Substitutions in an antibody Fv against a fungal nucleic acid-binding protein

The target is a nucleic acid-binding protein from Agaricomycetes: MPPMILQGIVTKSGFMRKTATVTVTRWVVHKITGKRIQRSRKFLVHDEQNKLRQDDLITIQNCPPVSAKKRFTLKHILKSPFAERELSRARFAEGNATPSTSASSGAQAA

The starting Fv, with its heavy and light chains each numbered sequentially, is: VH: QVQLVQSGAEVKKPGSSVKVSCKASGGTSIIYQIHWVRQAPGQGLEWIGRIVPFVDLINYNQKFKGRATITADKSTSTAYMELSSLRSEDTAVYYCARIDLLSGPPGEYWGQGTLVTVSS VL: QIQLTQSPSSLSASVGDRVTITCSASSSVQIMYWYQQKPGKAPKAWIYYADTLDSGVPSRFSGSGSGTDYTLTISSLQPEDFATYYCQQRDSYPATFGGGTKVEIK

This is the structural model for those sequences.
Amino acid sequence: MPPMILQGIVTKSGFMRKTATVTVTRWVVHKITGKRIQRSRKFLVHDEQNKLRQDDLITIQNCPPVSAKKRFTLKHILKSPFAERELSRARFAEGNATPSTSASSGAQAA
Amino acid sequence: QVQLVQSGAEVKKPGSSVKVSCKASGGTSIIYQIHWVRQAPGQGLEWIGRIVPFVDLINYNQKFKGRATITADKSTSTAYMELSSLRSEDTAVYYCARIDLLSGPPGEYWGQGTLVTVSS
Amino acid sequence: QIQLTQSPSSLSASVGDRVTITCSASSSVQIMYWYQQKPGKAPKAWIYYADTLDSGVPSRFSGSGSGTDYTLTISSLQPEDFATYYCQQRDSYPATFGGGTKVEIK
């Protein structure tokens, strides 16, 4: 059976170790009309490295149950505001080898 | 480049409702957020709520619990914010802001604002 | 809910002055945003991620900070910098703004 991969947004993190709540869209069959419709759904997602933050855009993949309610794990982070901030900090640190201890007043700065 | 155009100014009576629209043009991404923010005359910015249409995720400021309804029509690239049971303190400029989620640094675009006046 | 307190609420400074605006959060914030708003206009995204300038923002602006304490600095104030500046967090919903800092040119 091919793994189920879903795309979603992290709605809650930090409330439990290695766990995030992710909202995804799934196609379901409407019980009365028989049409396929899109419904949003929240899943508890296993995050082994505690990387996930609210508003991260990710993919999740079904997995053997990690716990009674965790049957999905993080597959990929597609876009993360936090990771982008950390990447920016890393580039700044590389470009700034020595902190200026002579940081002058605005009148003396050039 | 995305442009957001909001519906025109409205004058409302207390107890009525208003529905402000926010139409995006020029964007191709289907993964974005729309935030609604208001500003009463001479006051700061106040967040009302947001919608993520891709996953039908909506968050409301609890202050507007039961009065604010945020929706989106993906086919027309238009978001709506409806505020019911209007009071004089709801007089404000209402803004929509769009944040595209898939491209590099986030593009953030704001509508021109919609003045809603609630006359007693 | 994370409350943001900006200081000062207003200030008046001369062209060329160094201006510093602070934003203090009631609990830790990972990502702070800054907006500039001129009278009668919508806010403009100004600084993302606490320290990254939006496209077209002059290099005299800078942002810094982490945790609960964030700053926006204008190294040499110009007449066009007259505006109100707001910080915003979206780490925890409801998203919240600071009360704003009105910058006036003497």

Every structure and binding effect here is computed, and none is measured experimentally.

Heavy Glu108, in CDR-H3, has no steady contact with the target. Would swapping the starting design for the heavy E108Q variant improve it? No, the prediction is a setback. The variant cannot be placed reliably on the target, and the contacts do not explain why losing this charge matters. The starting design remains the parent sequence, the best so far, on which the next round builds.

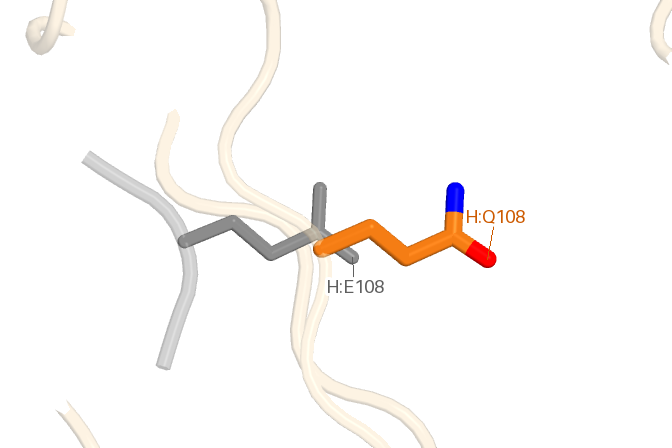
Heavy E108Q is shown with the old side chain gray and the new one orange; target residues, blue in close-ups, are too distant to be drawn here. These views use one predicted model apiece and draw its polar contacts as dashes; some don't hold up in repeat predictions, and the text doesn't count them.

Heavy Gln33, in CDR-H1, only grazes target Asp55. What happens to binding if we introduce heavy Q33D? Predicted binding decreases sharply, and no dependable pose emerges. A likely reason is that the substitution sets one negative charge beside another, so even a marginal contact can restrict the choice of side chain. Heavy Gln33 stays.

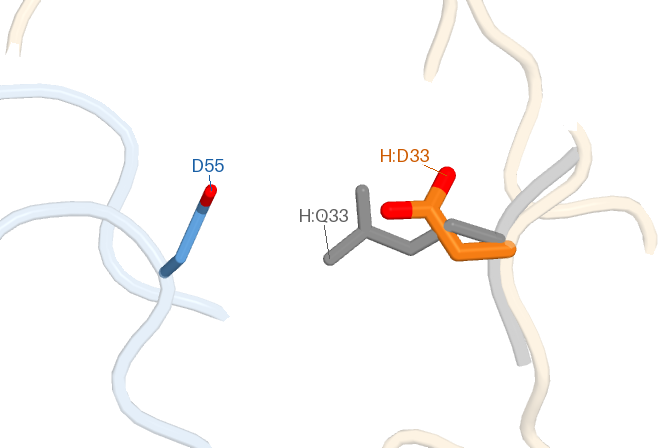
Heavy Q33D is shown near target Asp55, with the variant laid onto the earlier design's pose.

Light Ile31, in CDR-L1, rests against Pro81, Phe82 and Arg85 of a target helix. Does the binder attach better after light I31L? Yes, it is predicted to attach better. Leucine meets the same residues, while heavy Val55 gains a backbone hydrogen bond to target Ser40. Leucine branches farther from the backbone than isoleucine, which may let the same hydrophobic bulk settle more comfortably on the helix. Light I31L enters the parent sequence.

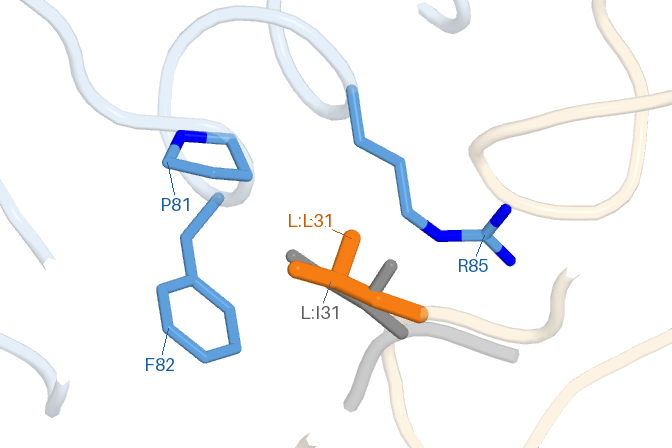
Light I31L is shown with target Pro81, Phe82 and Arg85.

Light Ala50, in CDR-L2, just brushes target Arg85. Would the light A50T variant improve on the parent sequence? No, it is a large computed setback, with no trustworthy placement on the target. Its neighbors light Tyr49 and Asp51 both engage that arginine, so a larger, branched side chain may crowd them. We keep the alanine.

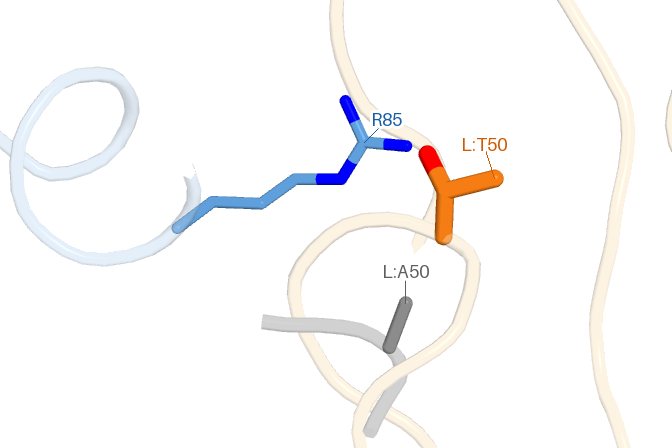
Light A50T is shown beside target Arg85.

Heavy Leu102, in CDR-H3, lies against target Leu57. Light Tyr49, in CDR-L2, covers target Pro81, Glu84 and Arg85, with a hydrogen bond to the glutamate and a backbone hydrogen bond to the arginine. What happens with heavy L102K + light Y49N? Binding is predicted to fall steeply, and the pose is uncertain. Each substitution replaces a packing side chain with a more polar one, but this round cannot apportion the blame. Neither is kept.

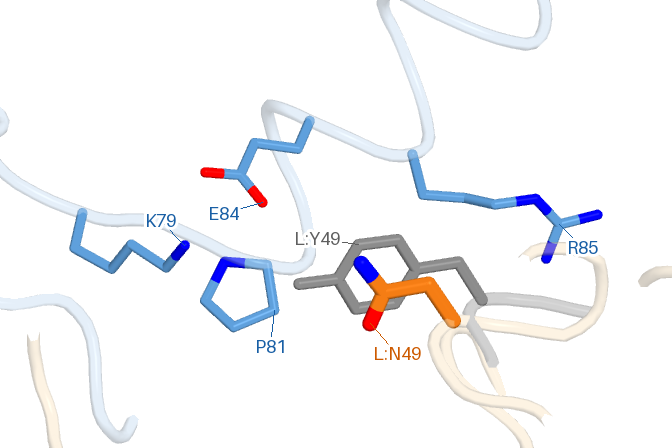
Light Y49N is shown with target Lys79, Pro81, Glu84 and Arg85.

Heavy Ser103, in CDR-H3, makes a backbone hydrogen bond to target Lys79, just before the helix where light Tyr49 sits. Does the binder attach better after heavy S103F + light Y49R? No, it is expected to attach far less well, and its contacts cannot be assigned. Phenylalanine may be too bulky for the loop, or the new arginine may be repelled by target Arg85. The parent sequence stands.

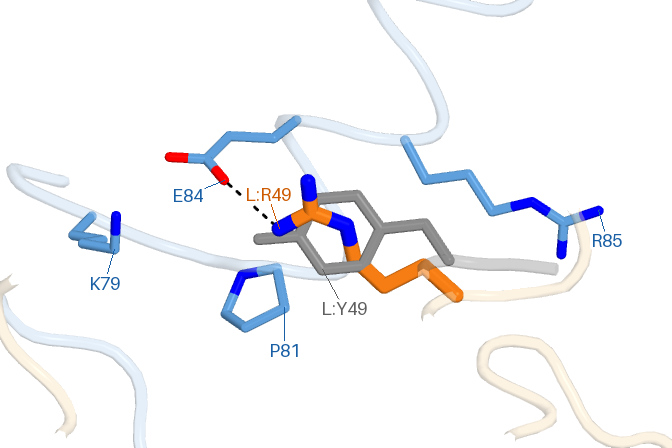
Light Y49R is shown with target Lys79, Pro81, Glu84 and Arg85.

Would light Y49N alone, replacing the ring that lies across target Pro81, Glu84 and Arg85, improve on the parent sequence? No, the modelled setback is large, with no convincing pose. This substitution is therefore damaging even without heavy L102K. Asparagine can form hydrogen bonds, but it probably lacks the tyrosine's reach and broad packing surface. The tyrosine stays.

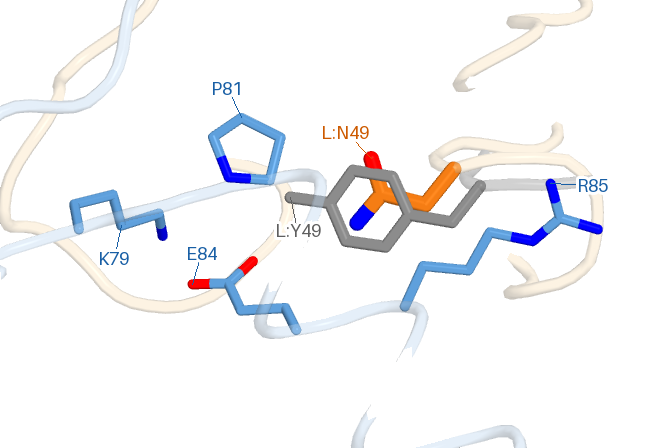
Light Y49N is shown among target Lys79, Pro81, Glu84 and Arg85.

Light Gln30, in CDR-L1, leans on target Phe82 and makes a backbone hydrogen bond to target Arg85, sharing the helix with light Tyr49. What does light Q30Y + light Y49E do to binding? Computed binding decreases greatly, leaving the arrangement unresolved. Loss of the ring at light position 49 could suffice, and glutamate may also repel target Glu84. The separate effect of light Q30Y is unknown, and both are dropped.

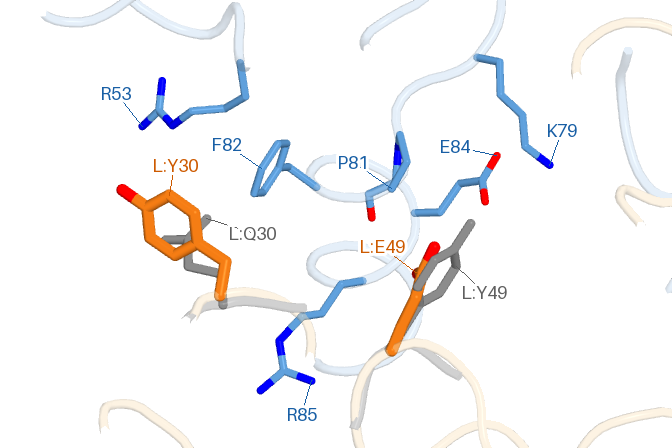
Light Q30Y + light Y49E, laid onto the earlier design's pose, is shown with target Arg53, Lys79, Pro81, Phe82, Glu84 and Arg85.

Heavy Val55, in CDR-H2, nestles against target Thr23 and Val24 and has its backbone hydrogen bond to target Ser40, while light Ala50 skims target Arg85. Is attachment better after heavy V55I + light A50T? No, it is predicted to be much poorer, without a reliable pose. Light A50T fares badly on its own, so we learn little about the isoleucine. Neither goes forward.

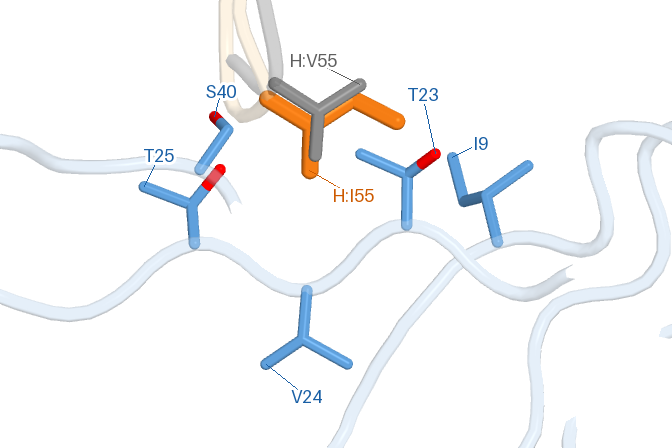
Heavy V55I is shown with target Ile9, Thr23, Val24, Thr25 and Ser40.

Light Ala95, in CDR-L3, makes no lasting contact with the target. Would the light A95W variant be an improvement? Yes, the prediction is a large improvement. The tryptophan only grazes target Asp55. Elsewhere, light Asp51 gains a hydrogen bond to target Ser88, and light Asp91 loses its backbone hydrogen bond to target Gln54. So faint a contact hardly explains the gain; perhaps the large ring fills space between the binder's loops and steadies them. Light A95W joins the parent sequence.

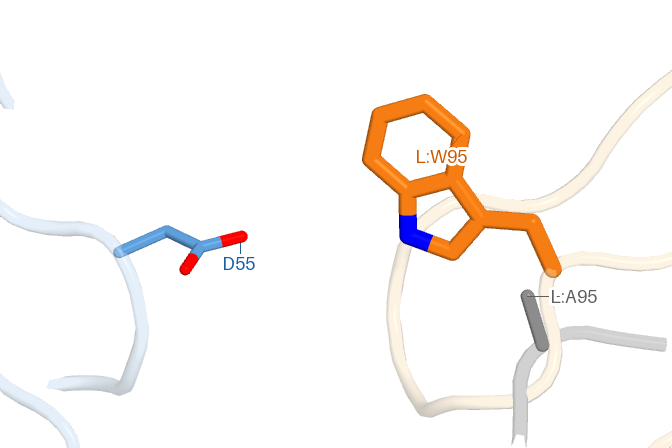
Light A95W is shown beside target Asp55.

Heavy Ile31, in CDR-H1, presses on target Leu57, and heavy Leu101, in CDR-H3, lightly touches target Ile9, Leu57 and Lys79. What happens to binding with heavy I31S + heavy L101D? It is predicted to drop sharply, and no clear pose remains. A small polar residue and an acid probably suit this hydrophobic patch poorly, though their effects cannot be separated. Both are set aside.

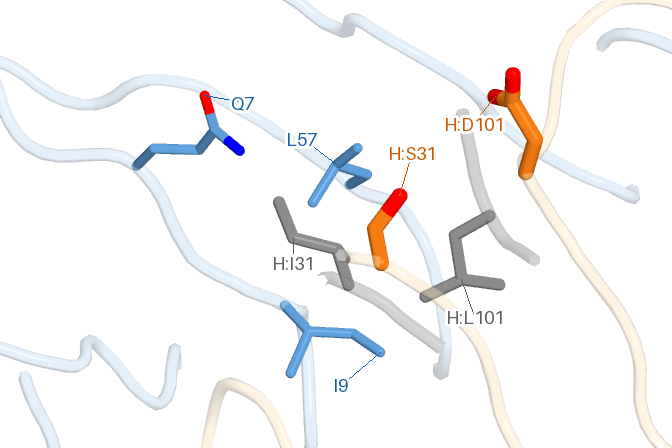
Heavy I31S + heavy L101D is shown with target Gln7, Ile9 and Leu57.

Heavy Phe54, in CDR-H2, rests on target Ile9 and makes a backbone hydrogen bond to target Thr25. Light Tyr93, in CDR-L3, lies against target Gln54 and Asp55, hydrogen bonding to the latter. Does the binder attach better after heavy F54L + light Y93N? No, it is modelled as attaching less well.

The pose shifts. Heavy Leu54 keeps the backbone bond and now leans on target Thr25, while light Asn93 finds no steady partner. Heavy Arg50 gains a hydrogen bond to target Gln54, and heavy Val55 trades target Val24 for Ile9 and Thr11. However, heavy Ile31 leaves target Leu57, and light Tyr49 loses its hydrogen bond to target Glu84. One or both rings may hold the binder in register, and we keep both.

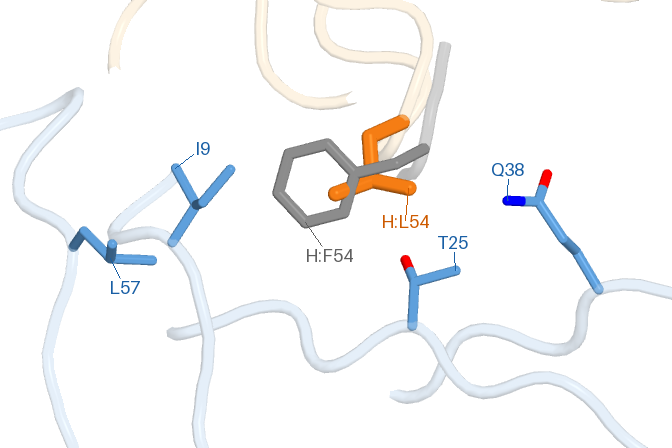
Heavy F54L is shown with target Ile9, Thr25, Gln38 and Leu57.

In the parent sequence, heavy Ile31 contacts target Leu57, and light Asp91, in CDR-L3, contacts target Phe82. Would heavy I31F + light D91N improve the design? Yes, it is a computed improvement. Heavy Phe31 spans target Gln7 and Leu57, and light Asn91 stays on target Phe82. Heavy Phe54 adds packing against target Gly8 and Leu57, and heavy Ser103 regains its backbone hydrogen bond to target Lys79. The larger ring may cover the strands more fully, and a neutral amide may suit an aromatic neighbor, but neither can take sole credit. Both are carried forward.

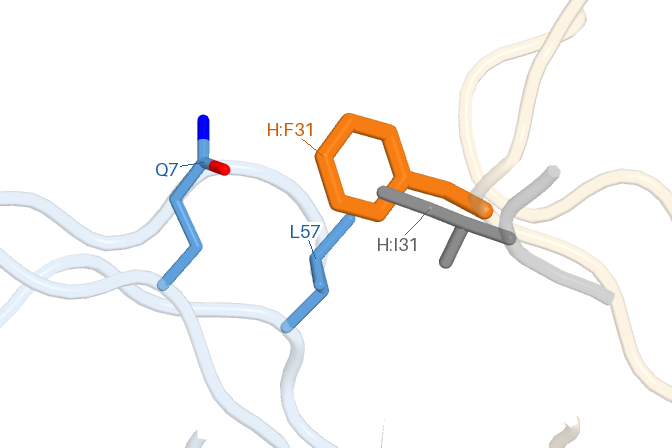
Heavy I31F is shown with target Gln7 and Leu57.

Heavy Val55 still sits against target Thr23 and Val24, with its backbone bond to target Ser40. What happens if we introduce heavy V55S? Predicted binding decreases greatly. Serine scarcely reaches target Thr23, and heavy Phe54 loses its packing on target Gly8 and Ile9. Valine's methyl groups seem to fill this spot and support the neighboring ring, and the valine remains.

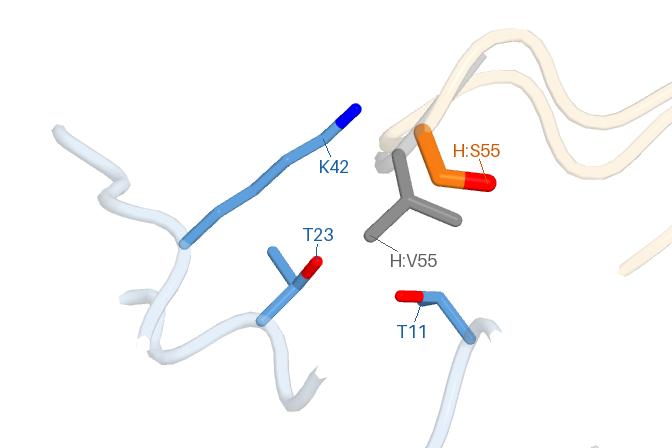
Heavy V55S is shown with target Thr11, Thr23 and Lys42, with the old binder laid onto the new pose.

Heavy Leu102 now lies against target Leu57 and Leu78. Does the binder attach better after heavy L102F? No, it is expected to attach much less well. Phenylalanine meets the same leucines, but heavy Phe54 loses target Gly8 and heavy Leu57 loses target Ile9. The bigger, flatter side chain may push CDR-H2 out of place even while keeping its own partners. We retain the leucine.

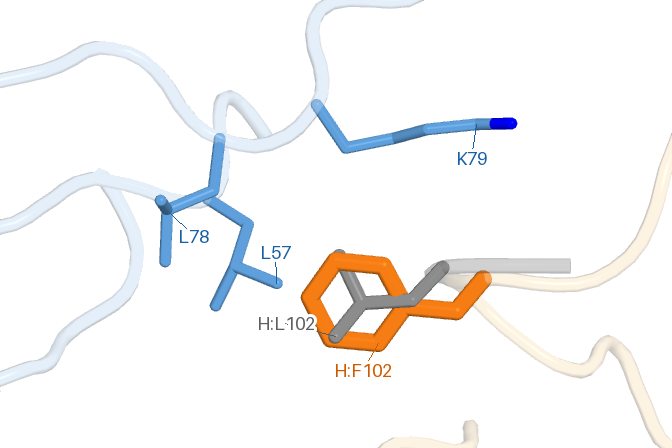
Heavy L102F is shown with target Leu57, Leu78 and Lys79.

Heavy Leu101 has only glancing contact with target Ile9, Leu57 and Lys79. Would heavy L101Q improve on the parent sequence? No, it is a predicted setback. Glutamine brushes those residues and target Asp55, but heavy Phe54 comes off target Gly8 and Ile9, and heavy Leu57 also leaves that isoleucine. Heavy Leu101 may brace the surrounding hydrophobic cluster, and it stays.

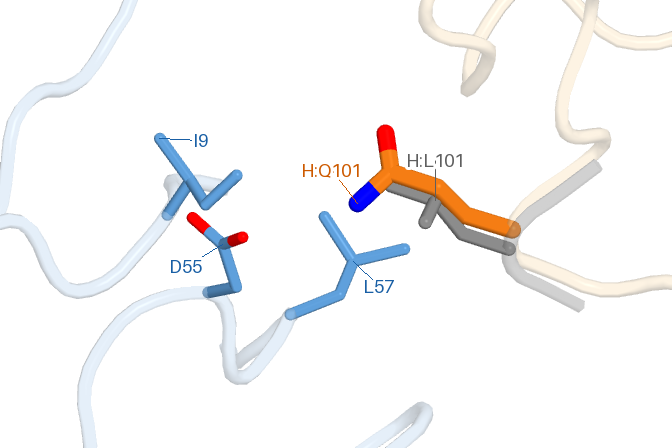
Heavy L101Q is shown with target Ile9, Asp55 and Leu57.

What happens to binding when heavy V55M replaces the valine that contacts target Thr23, Val24 and Ser40? Modelled binding falls steeply. Methionine settles on target Gly8 and Ile9 instead, while heavy Phe54 loses target Gly8 and Leu57. The longer chain appears to compete with that ring for space. Taken with the serine result, this suggests that shape matters here as well as hydrophobicity. The parent sequence is unchanged.

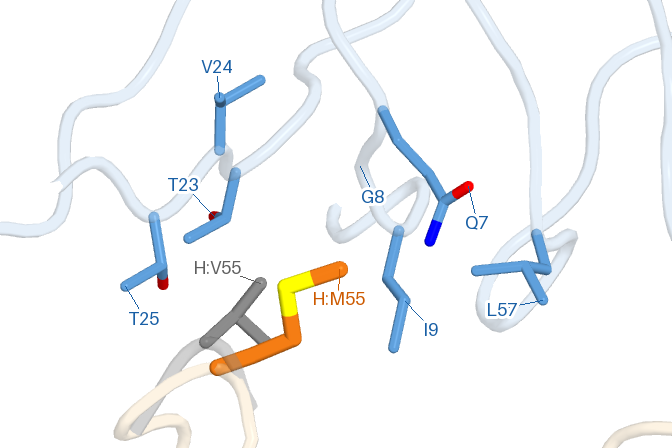
Heavy V55M is shown with target Gln7, Gly8, Ile9, Thr23, Val24, Thr25 and Leu57.

Heavy Phe54 covers target Gly8, Ile9 and Leu57 and has its backbone bond to target Thr25. Is attachment better after heavy F54M? No, it is predicted to be poorer. Methionine keeps the bond but packs only against target Gly8. Heavy Leu57 also loses target Ile9, and light Asn91 loses target Phe82. A flexible chain probably cannot replace the ring's broad face, which also fits the earlier leucine variant. The phenylalanine stays.

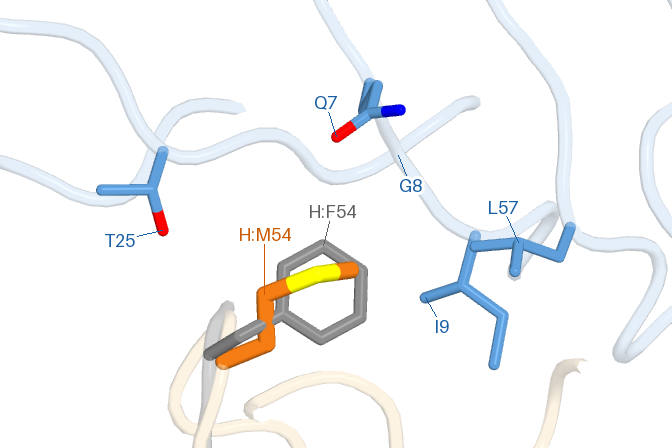
Heavy F54M is shown with target Gln7, Gly8, Ile9, Thr25 and Leu57.

The best design overall, predicted to be far better than the start, carries heavy I31F + light I31L + light D91N + light A95W: VH: QVQLVQSGAEVKKPGSSVKVSCKASGGTSIFYQIHWVRQAPGQGLEWIGRIVPFVDLINYNQKFKGRATITADKSTSTAYMELSSLRSEDTAVYYCARIDLLSGPPGEYWGQGTLVTVSS VL: QIQLTQSPSSLSASVGDRVTITCSASSSVQLMYWYQQKPGKAPKAWIYYADTLDSGVPSRFSGSGSGTDYTLTISSLQPEDFATYYCQQRNSYPWTFGGGTKVEIK

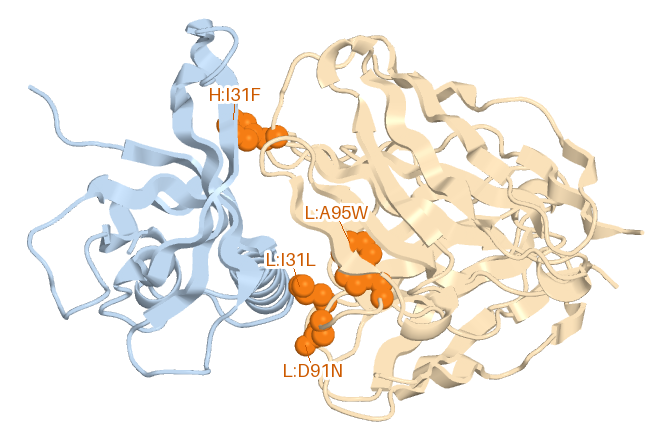
The whole final complex is shown with the target pale blue, the binder pale orange and the side chains that differ from the start as orange spheres.

What, then, does this target want from a binder? On its strands, the predictions favor closely fitted hydrophobic side chains around target Ile9, Thr23 and Leu57: phenylalanine at heavy 54, compact valine at heavy 55, and leucine at heavy 101 and 102, with heavy Leu57 adding packing. Heavy Phe31 is favored together with light Asn91. Target Asp55 takes a salt bridge from heavy Arg50 and a hydrogen bond from light Tyr93.

On the target helix, the predictions favor leucine at light 31 and tyrosine at light 49, with a small alanine at light 50. Target Arg85 is the hub, receiving packing from the leucine and tyrosine, a salt bridge from light Asp51, and backbone hydrogen bonds from light Gln30, Tyr49 and Gly65. Tryptophan at light 95 is strongly favored despite little direct contact.

The predictions argue against an acid at heavy 33, neutralizing heavy Glu108, giving up the rings at light 49 and heavy 54, and putting polar residues into the hydrophobic cluster. They also discourage extra bulk at light 50, heavy 55 and heavy 102, where a side chain apparently has to leave room for its neighbors to reach the target.